User: The target is a SLAP domain-containing protein from Bacillaceae: MQRLVLEEAWDRTISQKDREEIERIFQDVVLNLNMGVTFTTVRIAVNHKDERLVTSIIHNRTEQTLIFENTTLEIWVGDNRLAKHTFTYPTLQVPPKTSVPWTFIFPETIELPTNHATLKLKKEK

The starting binder is a nanobody: QLQLVESGGGLVQAGGSMRLSCAASRNTDRYLMGWHRQAPGKQRELVAKIGNTRTKYADSVKGRFTISRDNTKNTVYLQMNSLKVEDTAVYYCAAQRAMGYEDYWGQGTQVTVSS

Backbone model:
């Protein structure tokens, strides 16, 4: 069964309210996850540096541990790619059949509509 | 801690219908609820699961079986229509929490489909 796991620092620091929200969102989507690596958006915020904080649940349905080493993610709304950024997070590992919440910071100022935006892993051919 | 009690099983003719119920001893809002079945000599297999709003079905039961839940009664149902002999099995209710490793199982209810 796909399991929701919080990274160690997240587990120590997350509020009970945010923990319950993430668990509820995960339970709503887990039954219909596509194969491969997918993302469920929890929230998008803007900080005082005008950066976009995209909090998502990372779903790994592959047989390999997902790591973030020079890993490019794209932000999409419908068929439109709005941004991309390359991330390296040494402490983030997502084992097989595991979902992990994480906040990705996109340093570019982007116009995000009030509509739903999603993350996608950029795949090489 | 969480007790699950299945009911509604029995003998039914092929092509018939049957409804299973699973009563939980306390609130199940934070659990994925589901039905599994085990036929003689086979491994236990998923039949259906239900979360907050979404459902998942085994391919062999899609279009014939419907899982539902009533959170006010802490009860999960499996409506089984167009039953086939190959649906004969012991049906188990399960409650699985995605965060943590708390999984609970009922004792099972026998469903026998005769031709």
């Amino acid at each position: 069964m796909q399991r929701l796991v919080l990274e160690e620092a997240w587990d120590r620091t997350i509020s009970q309210k945010d923990r319950e929200e993430i668990e509820r969102i995960f339970q709503d989507v887990v039954l219909n996850l596509n194969m491969g690596v997918t993302f469920t958006t929890v929230r998008i915020a803007v900080n005082h540096k005008d950066e976009r904080l995209v909090t998502s649940i990372i779903h790994n349905r592959t047989e390999q541990t997902l790591i973030f080493e020079n890993t490019t993610l794209e932000i999409w709304v419908g068929d439109n790619r709005l941004a991309k950024h390359t991330f390296t997070y040494p402490t983030l590992q997502v084992p097989p059949k595991t979902s992990v919440p994480w906040t990705f910071i996109f340093p570019e100022t982007i116009e995000l509509p009030t509509n739903h935006a999603t993350l996608k892993l950029k795949k090489e051919k | 801690q969480l007790q699950l009690v299945e009911s509604g099983g029995g003998l039914v003719q092929a092509g018939g219908s049957m409804r299973l119920s699973c009563a939980a001893s306390r609130n199940t809002d934070r659990y994925l609820m589901g039905w599994h079945r085990q036929a003689p000599g086979k491994q236990r297999e998923l039949v259906a699961k239900i979360g907050n709003t979404r459902t998942k079905y085994a391919d062999s039961v899609k279009g014939r079986f419907t899982i539902s839940r009533d959170n006010t009664k802490n009860t999960v149902y499996l409506q089984m229509n167009s039953l086939k002999v190959e649906d004969t099995a012991v049906y188990y209710c399960a409650a699985q929490r995605a965060m943590g490793y708390e999984d609970y199982w009922g004792q099972g209810t026998q469903v026998t489909v005769s031709s």

Where is the site?

Expert: With each chain numbered sequentially, rather than by antibody convention, the site covers the target's N-terminal stretch, including strand residues Arg3 and Leu4, and a helical surface from Arg19 to Leu31. Nothing here is assayed; all structures and binding effects are model predictions. The starting nanobody has no reliable placement on the target.

User: How does the binder swap Met99Tyr change affinity?

Expert: It probably lowers it. An aromatic ring replaces a flexible CDR3 side chain, but neither version docks convincingly, so contacts cannot explain the loss.

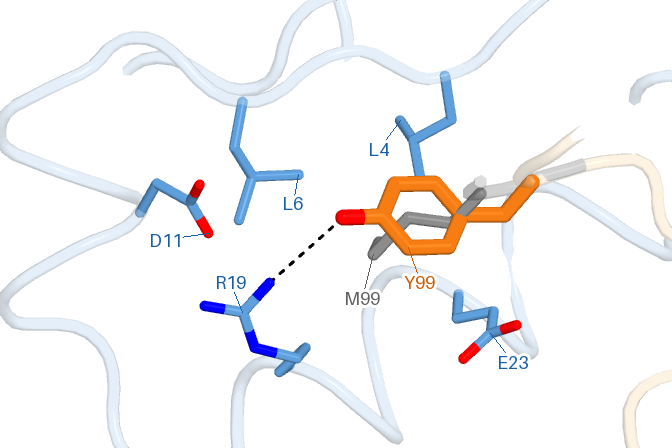
Met99Tyr is shown with the old side chain gray, the new one orange, and target Leu4, Leu6, Arg19 and Glu23 blue. Throughout, dashed lines are the polar contacts of just the one model drawn; the discussion ignores those that don't recur across predictions.

User: With Arg54Leu + Ala98Asp instead, would the binder hold on more firmly?

Expert: No, less firmly, by prediction. CDR2 loses a positive charge and CDR3 gains a negative one, with no dependable pose to interpret. The start remains the best design so far.

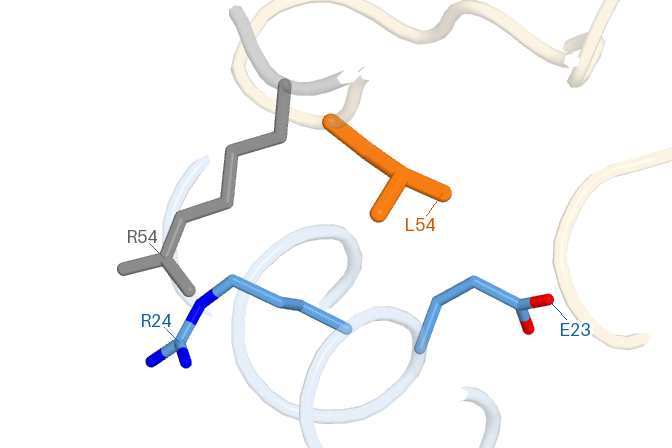
Arg54Leu appears with target Glu23 and Arg24, the old binder laid onto the new pose.

User: Should the Asn52Tyr candidate bind worse than the start?

Expert: No, it is predicted to bind far better, and becomes the best design so far. The binder now has a defined pose, with Tyr52 in CDR2 lying against target Arg24 and making a backbone hydrogen bond to target Asp28. The broad ring plausibly gives the arginine a packing surface that asparagine cannot.

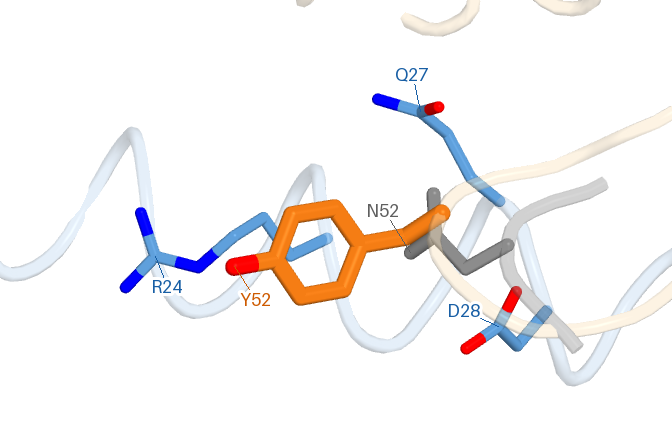
Asn52Tyr is drawn with target Arg24, Gln27 and Asp28.

User: Would adding Tyr31Leu count as affinity maturation?

Expert: No, it erodes predicted affinity. Either side chain at this CDR1 position only grazes target Gln27. Contacts even appear elsewhere, including binder Gln96 against target Arg3, so the interface does not explain the decline.

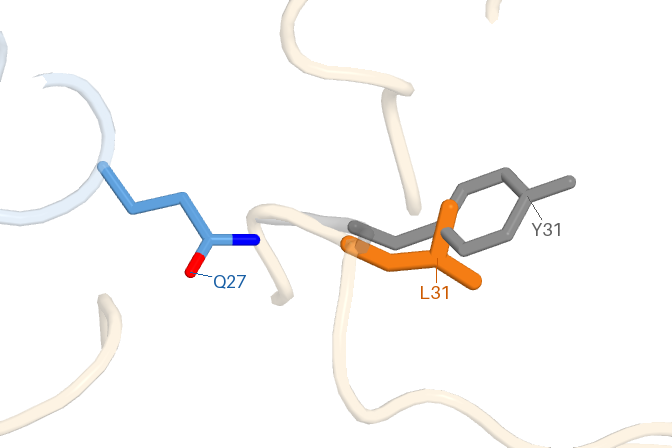
Tyr31Leu is shown with target Gln27.

User: Characterise the binding outcome of Tyr52Arg + Met99Leu + Asp103Glu.

Expert: Predicted binding is greatly impaired, and the pose becomes uncertain. Beforehand, binder Tyr52 rests on target Arg24, binder Met99 sits against target Leu4, Leu6 and Glu23, and binder Asp103 has no lasting contact. Two packing residues change together, so this candidate cannot apportion blame.

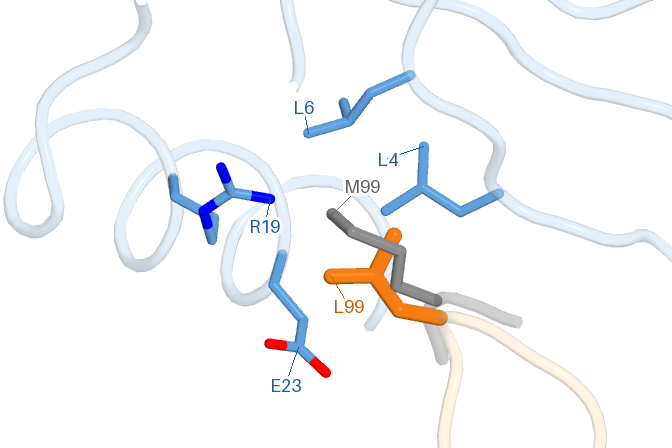
Met99Leu appears with target Leu4, Leu6, Arg19 and Glu23.

User: What does Tyr52Gly do to affinity?

Expert: It probably lowers it sharply. Glycine has no side chain to lay against target Arg24, and no clear pose survives. Although the hydrogen bond to target Asp28 involves backbone, a backbone alone seems insufficient here.

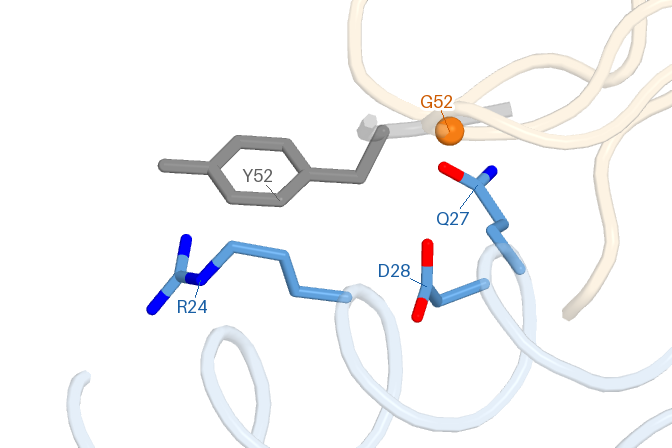
Tyr52Gly is drawn with target Arg24, Gln27 and Asp28.

User: Would Tyr52Asp give a firmer hold?

Expert: No, the modelled hold is far weaker, with no trustworthy placement. Aspartate could in principle pair with target Arg24, but it lacks the ring's surface and may be repelled by target Asp28.

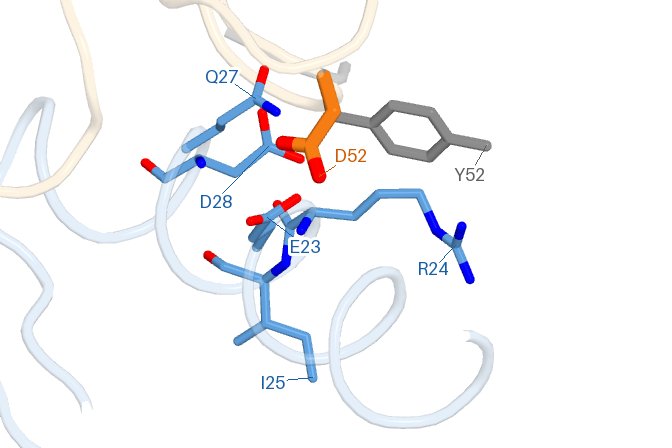
Tyr52Asp is laid onto the earlier design's pose, with target Glu23, Arg24, Gln27 and Asp28.

User: In deciding what to keep, should I expect Asp103Glu to bind worse than the best design so far?

Expert: No, it is predicted to bind about the same, and is not kept. Neither acid at this CDR3 position steadily touches the target, which may be why the extra methylene matters little.

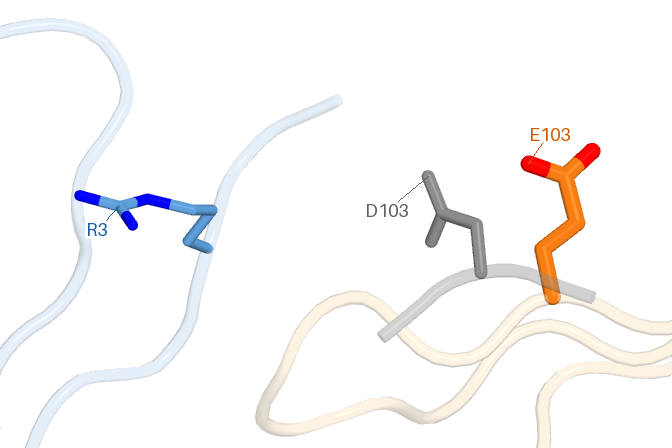
Asp103Glu is shown with target Arg3.

User: Is Met99Lys an affinity-maturing swap?

Expert: No, it severely erodes computed affinity, and the docking becomes unreliable. Methionine packs against target Leu4, Leu6 and Glu23. Lysine has similar reach, but placing its charge beside the leucines probably costs more than the glutamate could repay.

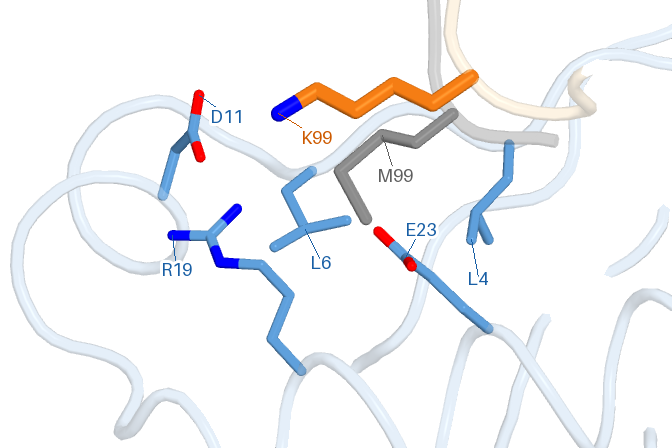
Met99Lys appears with target Leu4, Leu6, Arg19 and Glu23.

User: Describe the outcome of Leu32Val + Arg54Lys.

Expert: Predicted binding improves, and both swaps join Tyr52 in the best design so far. In CDR1, Leu32 leans on target Leu31, whereas the shorter Val32 meets target Met1 and Gln27. Binder Lys54 keeps arginine's packing and backbone hydrogen bond with target Asp28, and binder Tyr31 gains a backbone hydrogen bond to target Gln27. CDR1 may sit more snugly, but neither swap is tested alone.

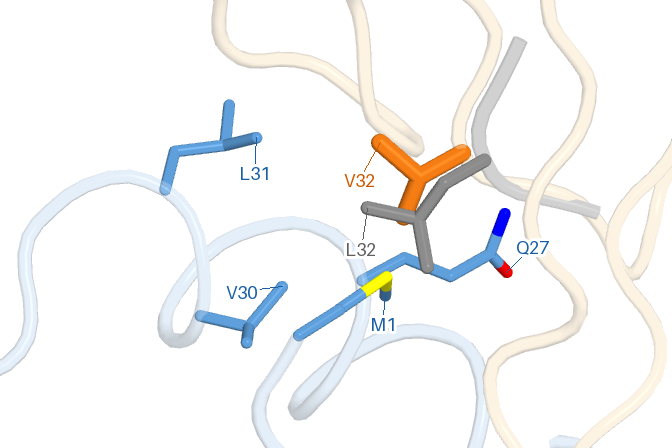
Leu32Val is drawn with target Met1, Gln27, Val30 and Leu31.

User: How does Arg30Tyr + Tyr101Trp + Asp103Met change affinity?

Expert: It probably lowers it greatly. Arg30 in CDR1 forms salt bridges with target Glu20 and Glu23; tyrosine packs there and hydrogen-bonds to Glu20, but offers no charge. In CDR3, Trp101 keeps the contact with target Arg3 and adds target Met1, while position 103 stays unengaged. The lost charge pairing is a plausible cause, though not an isolated one.

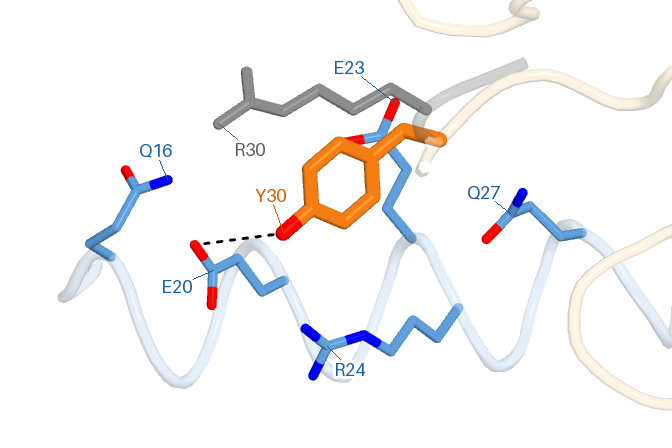
Arg30Tyr is shown with target Glu20, Glu23 and Arg24.

User: Would the binder grip more firmly with Tyr52Lys?

Expert: No, it is expected to grip far less firmly, and its position becomes unclear. Lysine might attract target Asp28, but it replaces a flat ring with a flexible cation beside target Arg24, probably a poor exchange.

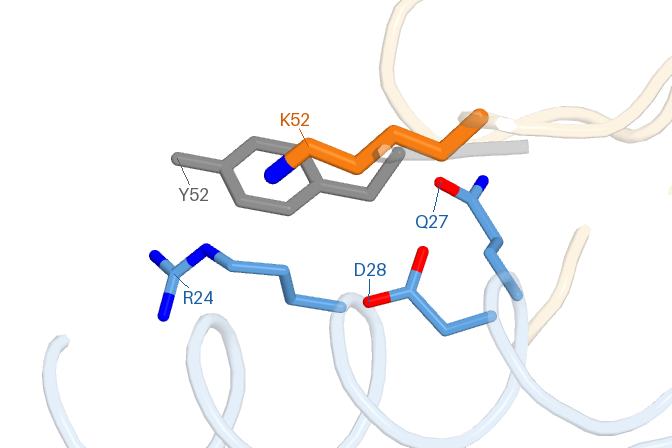
Tyr52Lys appears with target Arg24, Gln27 and Asp28.

User: Should Gln96Glu bind worse than the best design so far?

Expert: Yes, worse in the prediction. This CDR3 residue rests against target Met1 as either amide or acid. The shape is similar and the charge is new, but the contacts reveal no cause.

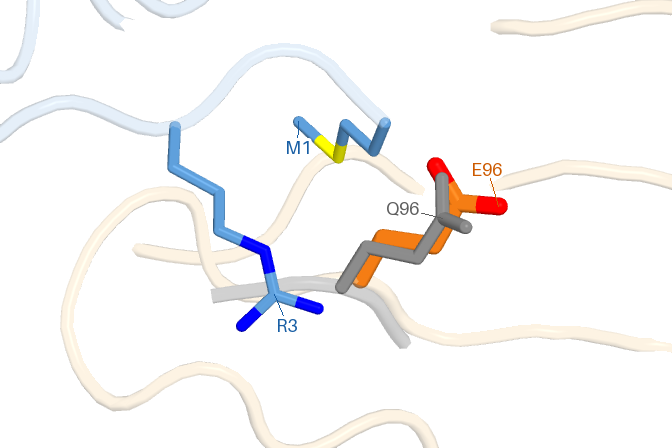
Gln96Glu is drawn with target Met1 and Arg3.

User: Would Val32Leu + Gly51Phe + Ala98Leu mature affinity?

Expert: No, predicted affinity falls steeply, leaving no credible pose. Beforehand, binder Val32 touches target Met1 and Gln27, and Gly51 in CDR2 skims target Gln27, Asp28 and Leu31. Binder Ala98 packs against target Phe26 and bonds backbone to backbone with target Leu4. Every swap adds bulk, so crowding is plausible, though its source is unresolved.

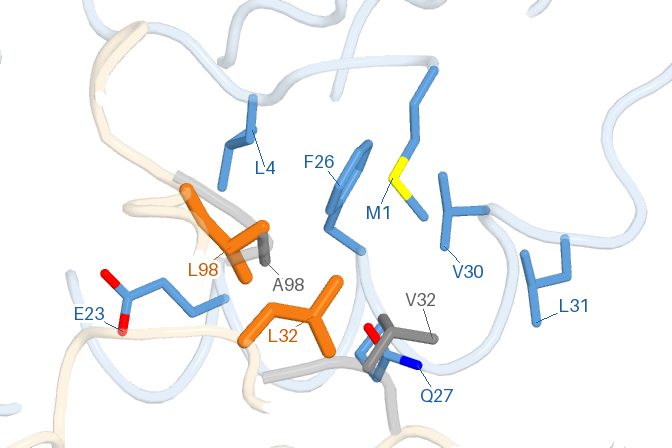
Ala98Leu and Val32Leu appear with target Met1, Leu4, Phe26, Gln27 and Leu31.

User: Characterise binding for Asp29Arg + Met99Gly + Gly100Lys.

Expert: Modelled binding is impaired. Arg29 in CDR1 keeps a backbone hydrogen bond to target Gln27 and adds a salt bridge to target Glu20. In CDR3, however, Gly99 only brushes the target, Lys100 loses glycine's faint contacts, and Ala98 loses its backbone bond to target Leu4. Those losses may outweigh the new bridge.

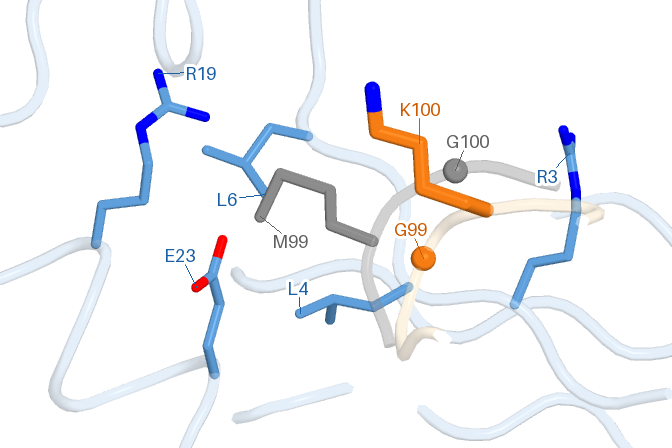
Met99Gly and Gly100Lys are shown with target Arg3, Leu4, Leu6 and Glu23.

User: How does Tyr52Arg alone affect affinity?

Expert: It probably lowers it drastically. The pose that places binder Tyr52 against target Arg24 and Asp28 gives way to an uncertain one. Arginine is large and has a planar tip, so size alone seems insufficient; an uncharged aromatic ring is what sets tyrosine apart from the alternatives.

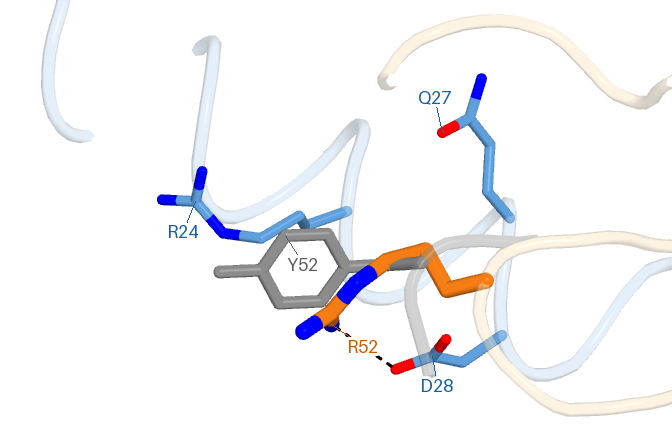
Tyr52Arg is drawn with target Arg24, Gln27 and Asp28.

User: Would Tyr31Phe + Thr55Ser + Asp103Pro hold the target more firmly?

Expert: No, less firmly, according to the model. Binder Phe31 keeps the backbone bond to target Gln27, Ser55 in CDR2 grazes target Leu31 as threonine does, and binder position 103 still has no stable partner. Binder Arg30 even gains packing against target Glu20, so the contacts leave this loss unexplained.

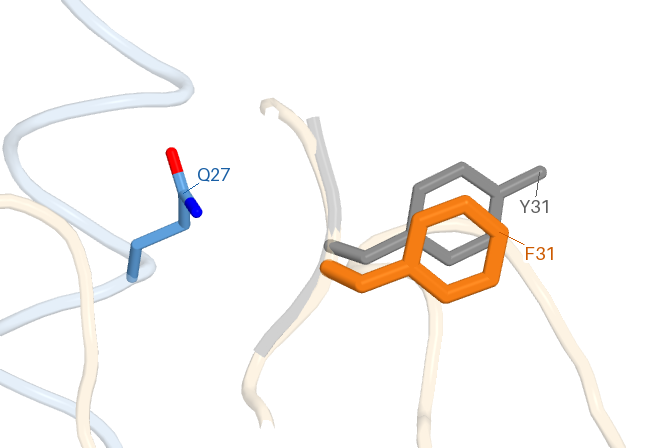
Tyr31Phe appears with target Gln27.

User: Should Gln96Glu + Gly100Leu + Asp103Glu bind worse than the best design so far?

Expert: No, it is predicted to bind better, and all three swaps are kept. In CDR3, Glu96 still meets target Met1, Leu100 loses glycine's light touch on target Arg3 and Leu4, and Glu103 makes no steady contact. Binder Arg30 also comes near the like-charged target Arg24. None of that explains the gain. Alone, Gln96Glu is unfavourable and Asp103Glu is neutral in an earlier design, but Gly100Leu is never isolated, so credit belongs to the combination.

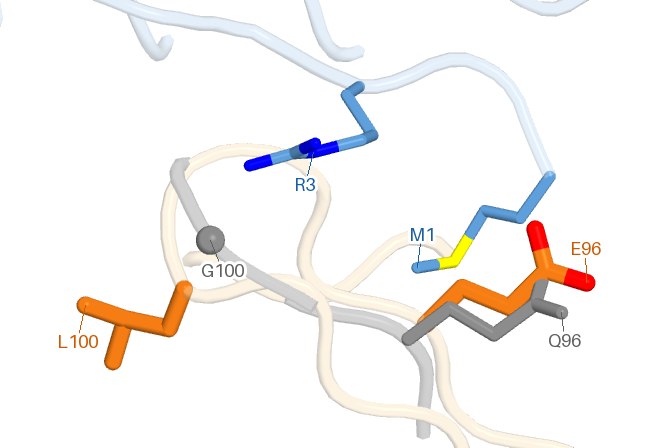
Gln96Glu and Gly100Leu are shown with target Met1 and Arg3.

User: Which design is best overall?

Expert: The one carrying Leu32Val + Asn52Tyr + Arg54Lys + Gln96Glu + Gly100Leu + Asp103Glu, which has a confidently modelled interface and is predicted to bind far better than the start.

Its sequence is: QLQLVESGGGLVQAGGSMRLSCAASRNTDRYVMGWHRQAPGKQRELVAKIGYTKTKYADSVKGRFTISRDNTKNTVYLQMNSLKVEDTAVYYCAAERAMLYEEYWGQGTQVTVSS

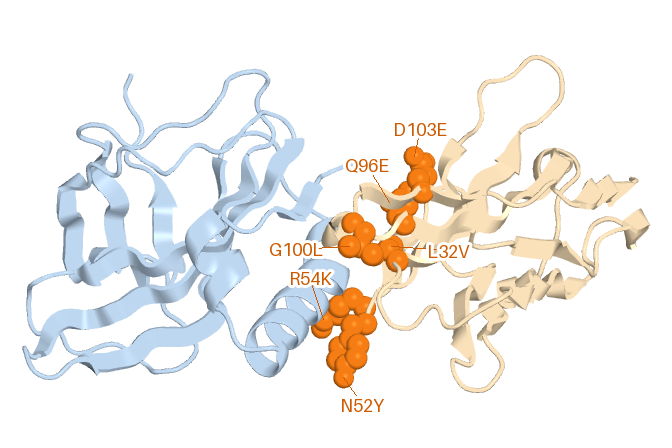
The whole final complex shows the target pale blue, the binder pale orange, and side chains that differ from the start as orange spheres.

User: What does this target want from a binder?

Expert: The predictions most clearly favor tyrosine at binder position 52, against target Arg24 and Gln27. Around it, binder residues 29 to 31 make backbone hydrogen bonds with target Gln27, residues 52 to 54 do so with target Asp28, and binder Lys49 and Lys56 pack against target Leu31.

In CDR3, they favor a flexible, nonpolar methionine at 99 beside target Leu4. Binder Ala98 pairs with that leucine's backbone, binder Arg97 forms a salt bridge with target Glu23, and binder Tyr101 covers target Met1 and Arg3. More tentatively, since the evidence comes from combined swaps, they favor a binder with positive Arg30 facing target Glu20, compact residues at 32, 51 and 98, and Glu96, Leu100 and Glu103 as a set.

They argue against small or charged residues at binder position 52, lysine or tyrosine at 99, leucine at 31, and probably anything that disturbs the backbone pairing with target Leu4.